User: What surface of bacterial glutaredoxin does this 87-residue minibinder cover?

Target: MAIIQEKDRKIIKERFDESLKDEVKILFFKKSGVGVWTPDSNEDTECKYCKEAEEIYTEIASISNLIKLEIYELDKDKEIFDKYEINRIPAAVLIGKNKGIVRYIGIPAGYEFTSFIEDIIDLSRGEIDFKDENVKKIENIKEKIHIQVFVTPTCPYCPRSVRTAHKIAFLNENITADMVEATEFPTLSDKYNVYAVPKTVINDKIEFEGAIPEDQYVDEVLKVVSN

Starting binder: SEEDVERALDKLAEAVRNFIRILERMENGEVDEMGFSGIVDPRIIYRLLEPLLERYRRLAPGRPPRFRREYEKDARVIERLRRRLFQ

Co-folded model of the target and the binder:
Amino acid sequence: MAIIQEKDRKIIKERFDESLKDEVKILFFKKSGVGVWTPDSNEDTECKYCKEAEEIYTEIASISNLIKLEIYELDKDKEIFDKYEINRIPAAVLIGKNKGIVRYIGIPAGYEFTSFIEDIIDLSRGEIDFKDENVKKIENIKEKIHIQVFVTPTCPYCPRSVRTAHKIAFLNENITADMVEATEFPTLSDKYNVYAVPKTVINDKIEFEGAIPEDQYVDEVLKVVSN
Amino acid sequence: SEEDVERALDKLAEAVRNFIRILERMENGEVDEMGFSGIVDPRIIYRLLEPLLERYRRLAPGRPPRFRREYEKDARVIERLRRRLFQ
Repeated sequence: MAIIQEKDRKIIKERFDESLKDEVKILFFKKSGVGVWTPDSNEDTECKYCKEAEEIYTEIASISNLIKLEIYELDKDKEIFDKYEINRIPAAVLIGKNKGIVRYIGIPAGYEFTSFIEDIIDLSRGEIDFKDENVKKIENIKEKIHIQVFVTPTCPYCPRSVRTAHKIAFLNENITADMVEATEFPTLSDKYNVYAVPKTVINDKIEFEGAIPEDQYVDEVLKVVSN
Repeated sequence: SEEDVERALDKLAEAVRNFIRILERMENGEVDEMGFSGIVDPRIIYRLLEPLLERYRRLAPGRPPRFRREYEKDARVIERLRRRLFQ
């Protein structure tokens, strides 16, 4: 069975041909071989989904010459792992017109695959669907903000939260936003009591469950910096 | 705490059933809003499901019987899906 079915590949190509404008880089982070690497991995285990994630990102990059894939290995490329604070694999960082950092921690499968494709298009075009008043609120944030959106691939409402978080990171250089695939990282998920998805955690201070509307999401982000 | 464990079990059961639902939708050829019919390799979804099932199995002993009944029902559906996906 192909990782991306031919029917879906055709749809993606049509969307990319119609919508991509400027180059987008996918920085993919992996580890080959076995061994203990993160708090979430058991001893003597390999990166379970690095191969599948690499296949997904490689296939996507093959669809358009505007998408560049860069592959980084933990044992060789420590500097760039440190730069993007990559502590869990597989992981990807998207680089395009976004001001802040857009990350995928774990495999973007299921409904999150759609989020990943839409993020590429937004970052290529430099355009996001976000209310003007909320754009102003987010752009004015000076504090360092880290948004983690915990998801599973089968959660139909999770993409809304991931997309909102990634659009927020798009707007502000001080903001990092992650999709976190919760089943791959049980220790991290337990730390934040992730039992229902989507669950958003902001700077270890604000937590909420559910795919809340844009206005409410922005209000929760602003609580992190409120007086 | 005992209440926290039971809440975790209910949420894990919901997550497991959501995994089952999407796998069944994929088998039926249903598409998402973008028109994707197979954006998820069902083998990847199944592999991601296994840790949830193990966590559920570890937490359920000694809890009210409804948790065991829910697990056993879902486990049967999962076993049938596994056979179709890998055999």

Model: The binder's first helix lies along target Y111, T154 and Y195. The following loop covers a largely hydrophobic patch around target I11, I12 and F113, edged by D8, and the second helix meets target Y49, E52, P153 and T183. All structures and binding outcomes here are computed, not measured. Each mutant is compared with the baseline, the best design so far.

User: What does N18L+F19P+F36R do to the binder?

Model: In the first helix, N18 grazes target T154 and F19 rests against it, while loop residue F36 sits among target D8, I11, I12, F113 and T114. The mutant is predicted to bind worse and cannot be placed reliably. Proline may disrupt the helix, and arginine may suit the greasy patch poorly.

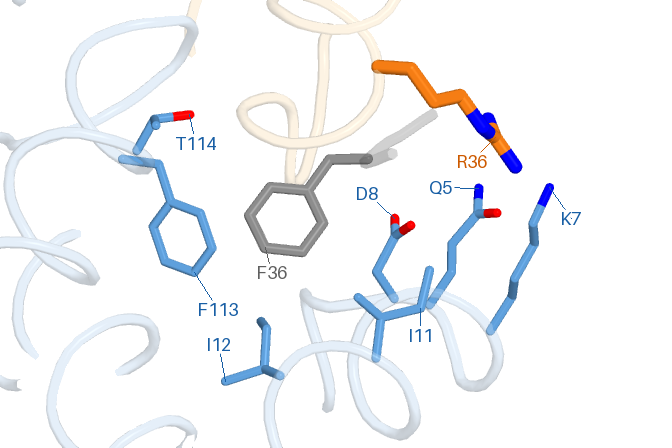
F36R near target I11, I12 and F113, with the old side chain gray, the new one orange and target residues blue. Dashes in these pictures mark polar contacts in a single prediction; the text counts only contacts that most of the models share.

User: And I22L+I39Q+P42M?

Model: First-helix I22 touches target Y111 and T154, loop residue I39 skims target D8, G110 and F113, and P42 starts the second helix against target M1. Together the changes are predicted to be harmless, without improving the baseline. L22 meets target P153 and T154, Q39 makes a backbone hydrogen bond to target D8, and M42 has no steady partner. Binder L48 loses target I107 and P153, so gains and losses may cancel.

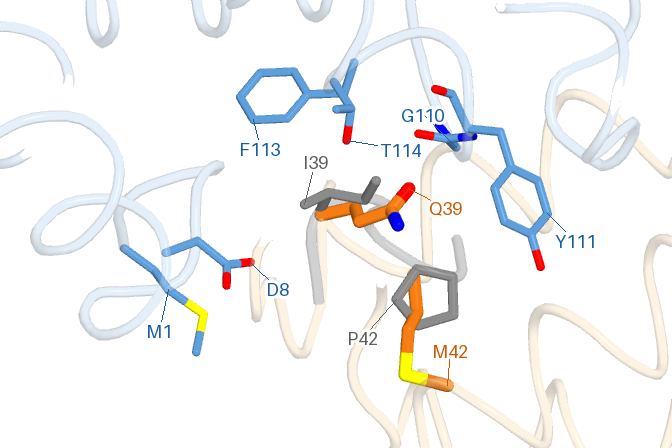
I39Q+P42M near target M1, D8 and F113.

User: What about R47Y+L48Y in the second helix?

Model: R47 forms a salt bridge with target E52 and hydrogen bonds with target K48 and Y49. L48 nestles against target Y49, I107, P153 and E184. This pair is predicted to be harmful, leaving no dependable pose. Lost charge pairing or crowding by the rings could be responsible.

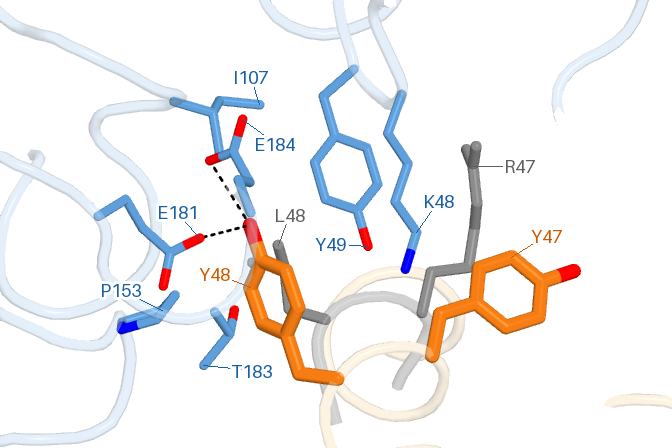
R47Y+L48Y beside target K48, Y49, P153 and E184.

User: How does I44L+I45P fare?

Model: In the same helix, I44 contacts target I3, E52 and I107, and I45 brushes target P153 and T154. The mutant is predicted to bind far worse, and its placement is uncertain. Proline may distort the helix, though leucine's different shape could also matter.

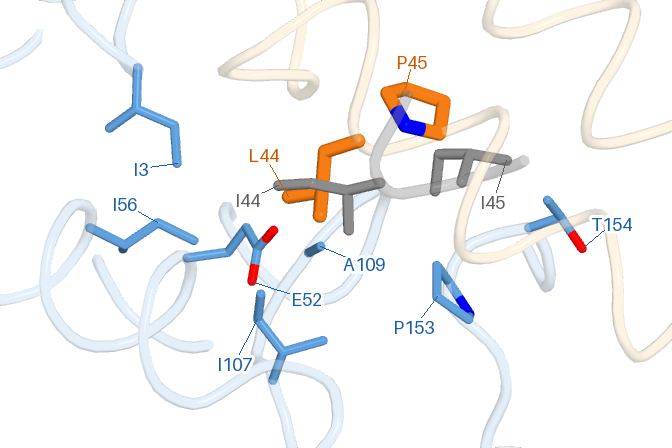
I44L+I45P near target I3, E52, I107 and P153.

User: And M34I+F36L in the loop?

Model: M34 lies against target T114 and E118, and F36 covers the patch around target I11 and F113. This mutant is predicted to bind far better and becomes the baseline. Yet I34 only grazes target I11 and T114, L36 holds no steady contact, and binder R25 loses its hydrogen bond to target Y111. The contacts do not explain the gain.

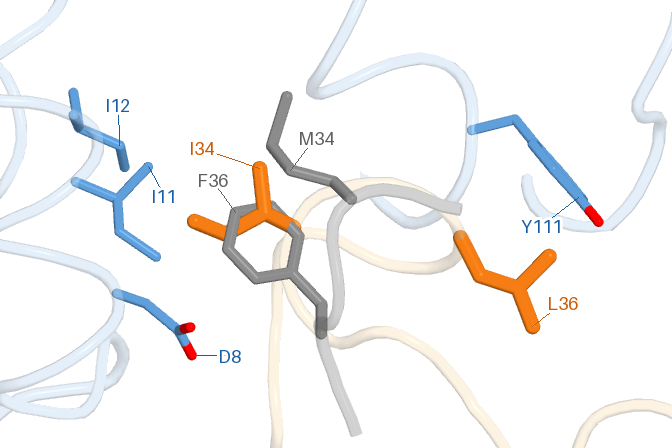
M34I+F36L near target D8, I11 and I12, with the old binder laid onto the new pose.

User: What happens with R47I+R55I+R58Q?

Model: Along the second helix, R47 now has a backbone hydrogen bond to target Y49, R55 just reaches target Y195, and R58 has no regular partner. Replacing them is predicted to be very harmful, and no convincing pose emerges. Losing positive charge may weaken attraction to the acidic target residues nearby.

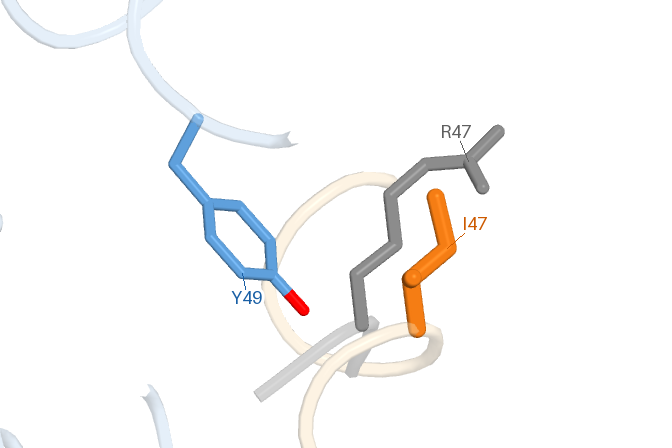
R47I beside target Y49, with the mutant laid onto the baseline pose.

User: And F19Q+E33A+L48Y?

Model: F19 rests on target T154, and loop residue E33 has no lasting contact. L48 touches target Y49, P153 and E184, with a backbone hydrogen bond to target T183. The combination is predicted to bind far worse, with no reliable placement. Both mutants carrying L48Y fare poorly, suggesting that tyrosine is too bulky there, although neither isolates it.

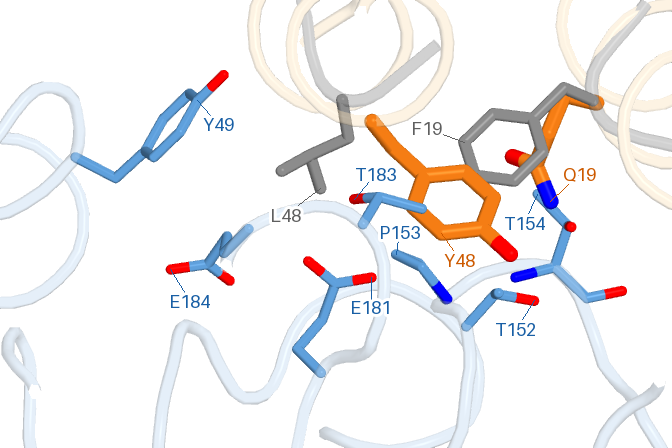
F19Q+L48Y near target Y49, P153 and T154, overlaid on the baseline pose.

User: What does N18S+L36V+G38W do?

Model: N18 lightly touches target T154, L36 lacks a steady partner, and loop residue G38 skims target G110 and F113. These changes are predicted to be very harmful. Even so, S18 hydrogen-bonds to target T154, V36 meets target D8 and I11, and W38 leans on target Y111. The added contacts do not explain the loss, but the loop may need glycine's backbone freedom.

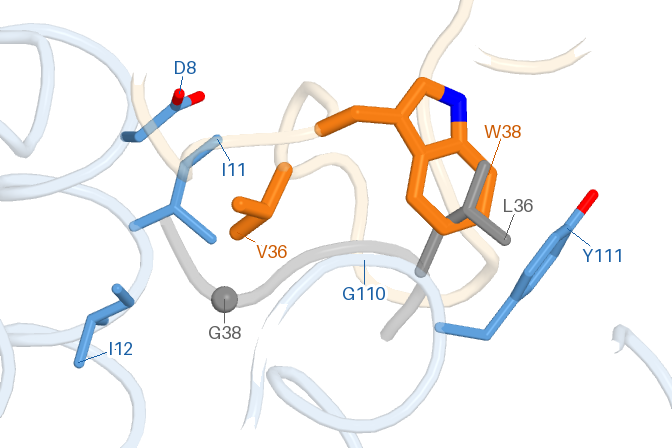
L36V+G38W near target D8, I11 and Y111, with the old binder laid onto the new pose.

User: How about S37H+G38I+P51S?

Model: Neither S37 in the loop nor P51 in the second helix steadily touches the target, while G38 lies just within reach of target G110 and F113. The mutant is predicted to bind far worse, and its pose is unresolved. Losing glycine is again a plausible cause, since branched isoleucine restricts the backbone.

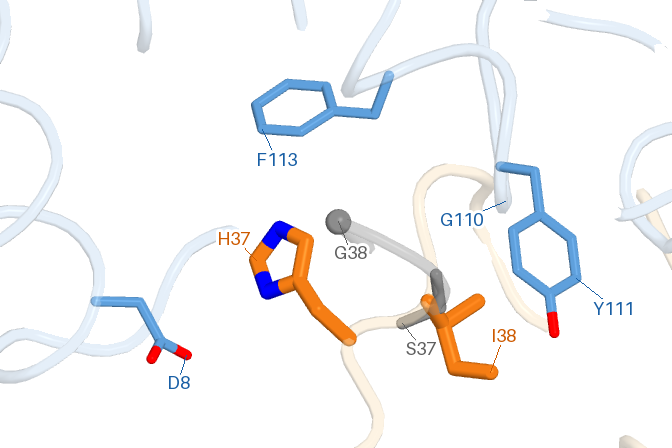
S37H+G38I near target D8, G110 and F113, overlaid on the baseline pose.

User: And I39V+R55Q+L59M?

Model: I39 brushes target I3 and A109, R55 grazes target Y195, and second-helix L59 makes no consistent contact. This set is predicted to bind worse. V39 gains target F113 and a backbone hydrogen bond to target D8, but Q55 and M59 find no steady partners. Binder L48 also loses target P153, which, with the missing charge, may outweigh the gains.

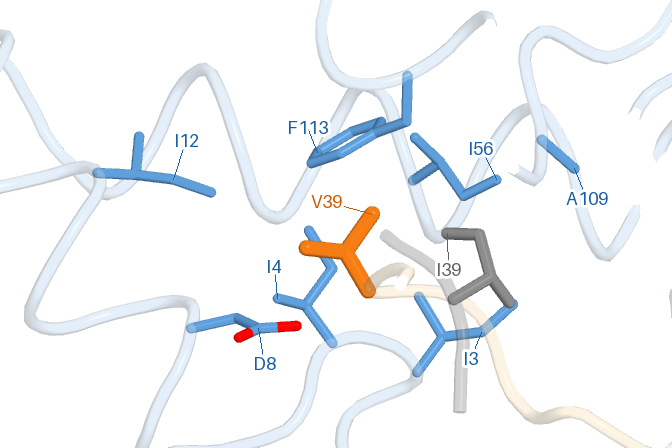
I39V near target I3, D8, A109 and F113.

User: What about L36M+P51H?

Model: Neither old residue has a stable target contact in this baseline. The pair is predicted to be very harmful, yielding no trustworthy pose. The contacts offer no explanation.

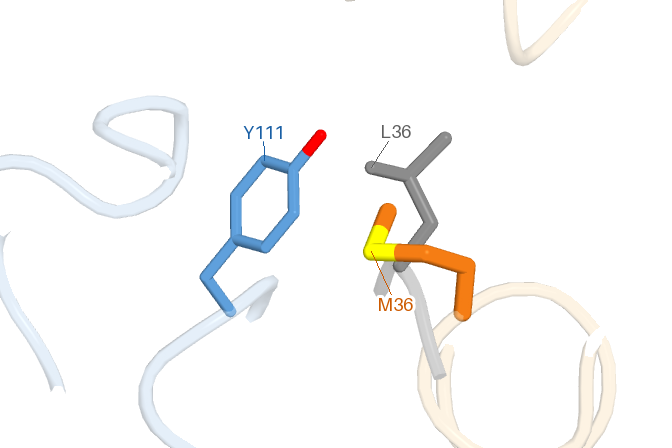
L36M near target Y111.

User: How does K11M+S37H+P51N fare?

Model: First-helix K11 lies against target Y195 and A196, while S37 and P51 have no steady partners. The mutant is predicted to bind far better, and all three changes join the baseline. M11 settles against target V194 and Y195. H37 touches target K7 and hydrogen-bonds to target D8 through both backbone and side chain. N51 hydrogen-bonds to target Y49 and the backbone of target T183. Nonpolar packing, new hydrogen bonds and removing a helical proline could each contribute.

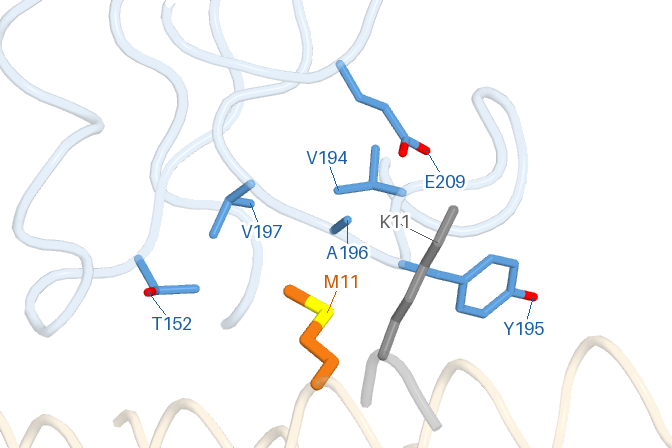
K11M beside target V194, Y195 and A196.

User: And I39L+R47M+E50Y?

Model: I39 now rests on target G110, R47 touches target Y49 and pairs with target E52, and second-helix E50 has no steady contact. The changes are predicted to be very harmful. L39 shifts to target F113, and M47 and Y50 both reach target W37. Methionine keeps contact with target Y49 and E52 but cannot form the salt bridge, a likely cost. Binder D4 and R7 also lose target Y195.

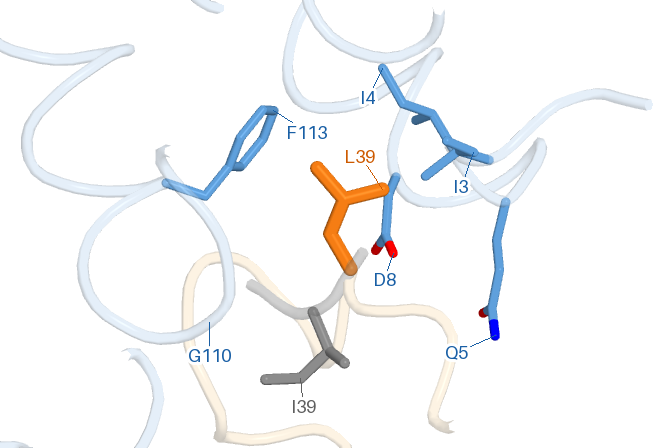
I39L near target D8, G110 and F113.

User: What about I39L+L59M?

Model: I39 contacts target G110, and L59 skims target Y195. This mutant is predicted to bind far worse. L39 again moves to target F113 and M59 presses on target Y195, while binder D4 and R7 lose that tyrosine and R7 loses its salt bridge to target E209. The recurring pattern suggests that leucine at 39 shifts the binder's seating, though it is never tested alone.

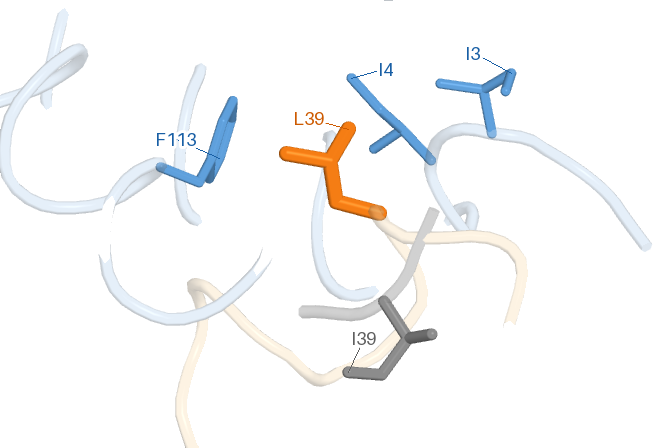
I39L near target I3, I4 and F113, with the old binder laid onto the new pose.

User: And N18S+D41Q+N51Y?

Model: N18 sits against target T154, loop residue D41 shares a backbone-to-backbone hydrogen bond with target I3, and N51 bridges target Y49 and T183. The combination is predicted to be very harmful, with no clear pose. Tyrosine may be too large to reproduce asparagine's bridge, but the other changes could share the blame.

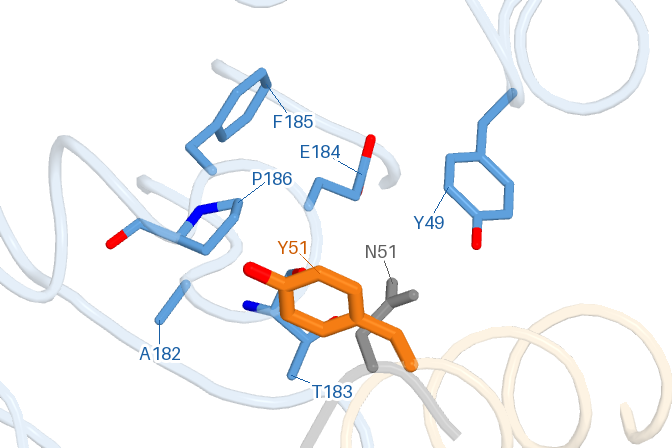
N51Y near target Y49 and T183, overlaid on the baseline pose.

User: Which design is best overall, and what does this target want?

Model: The best carries K11M+M34I+F36L+S37H+P51N and is predicted to bind far better than the start.

Final binder: SEEDVERALDMLAEAVRNFIRILERMENGEVDEIGLHGIVDPRIIYRLLENLLERYRRLAPGRPPRFRREYEKDARVIERLRRRLFQ

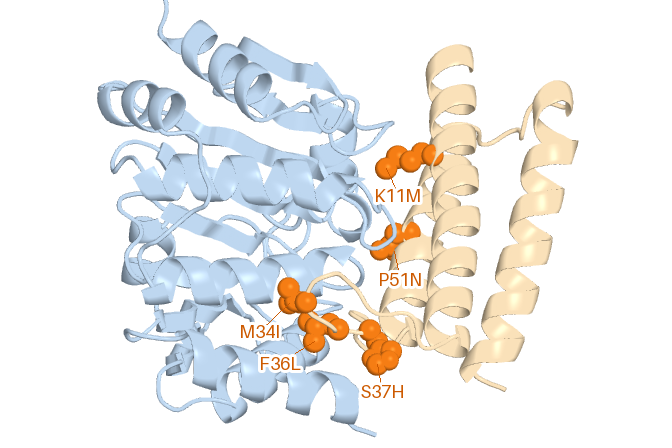
The whole final complex, with the target pale blue, the binder pale orange and side chains that differ from the start as orange spheres.

The predictions favor moderately sized hydrophobic side chains flanked by polar partners, although every change is tested in company. In the first helix, that means M11 against target V194 and Y195, F19 and I22 against target T154, and a positive R7 by target E209. In the loop, they favor aliphatic I34 by target R15 and T114, L36 now on target I11 and I12, and a hydrogen-bonding H37 at target D8, followed by flexible G38 and branched I39. In the second helix, I44, I45 and L48 supply packing, compact polar N51 links target Y49 and T183, and R47 and R55 pair with target E52 and D190.

On the binder, the predictions argue against proline at 19 or 45, arginine at 36, replacing G38, leucine or valine at 39, aromatic rings at 48 or 51, and removing the positive charges at 47 and 55.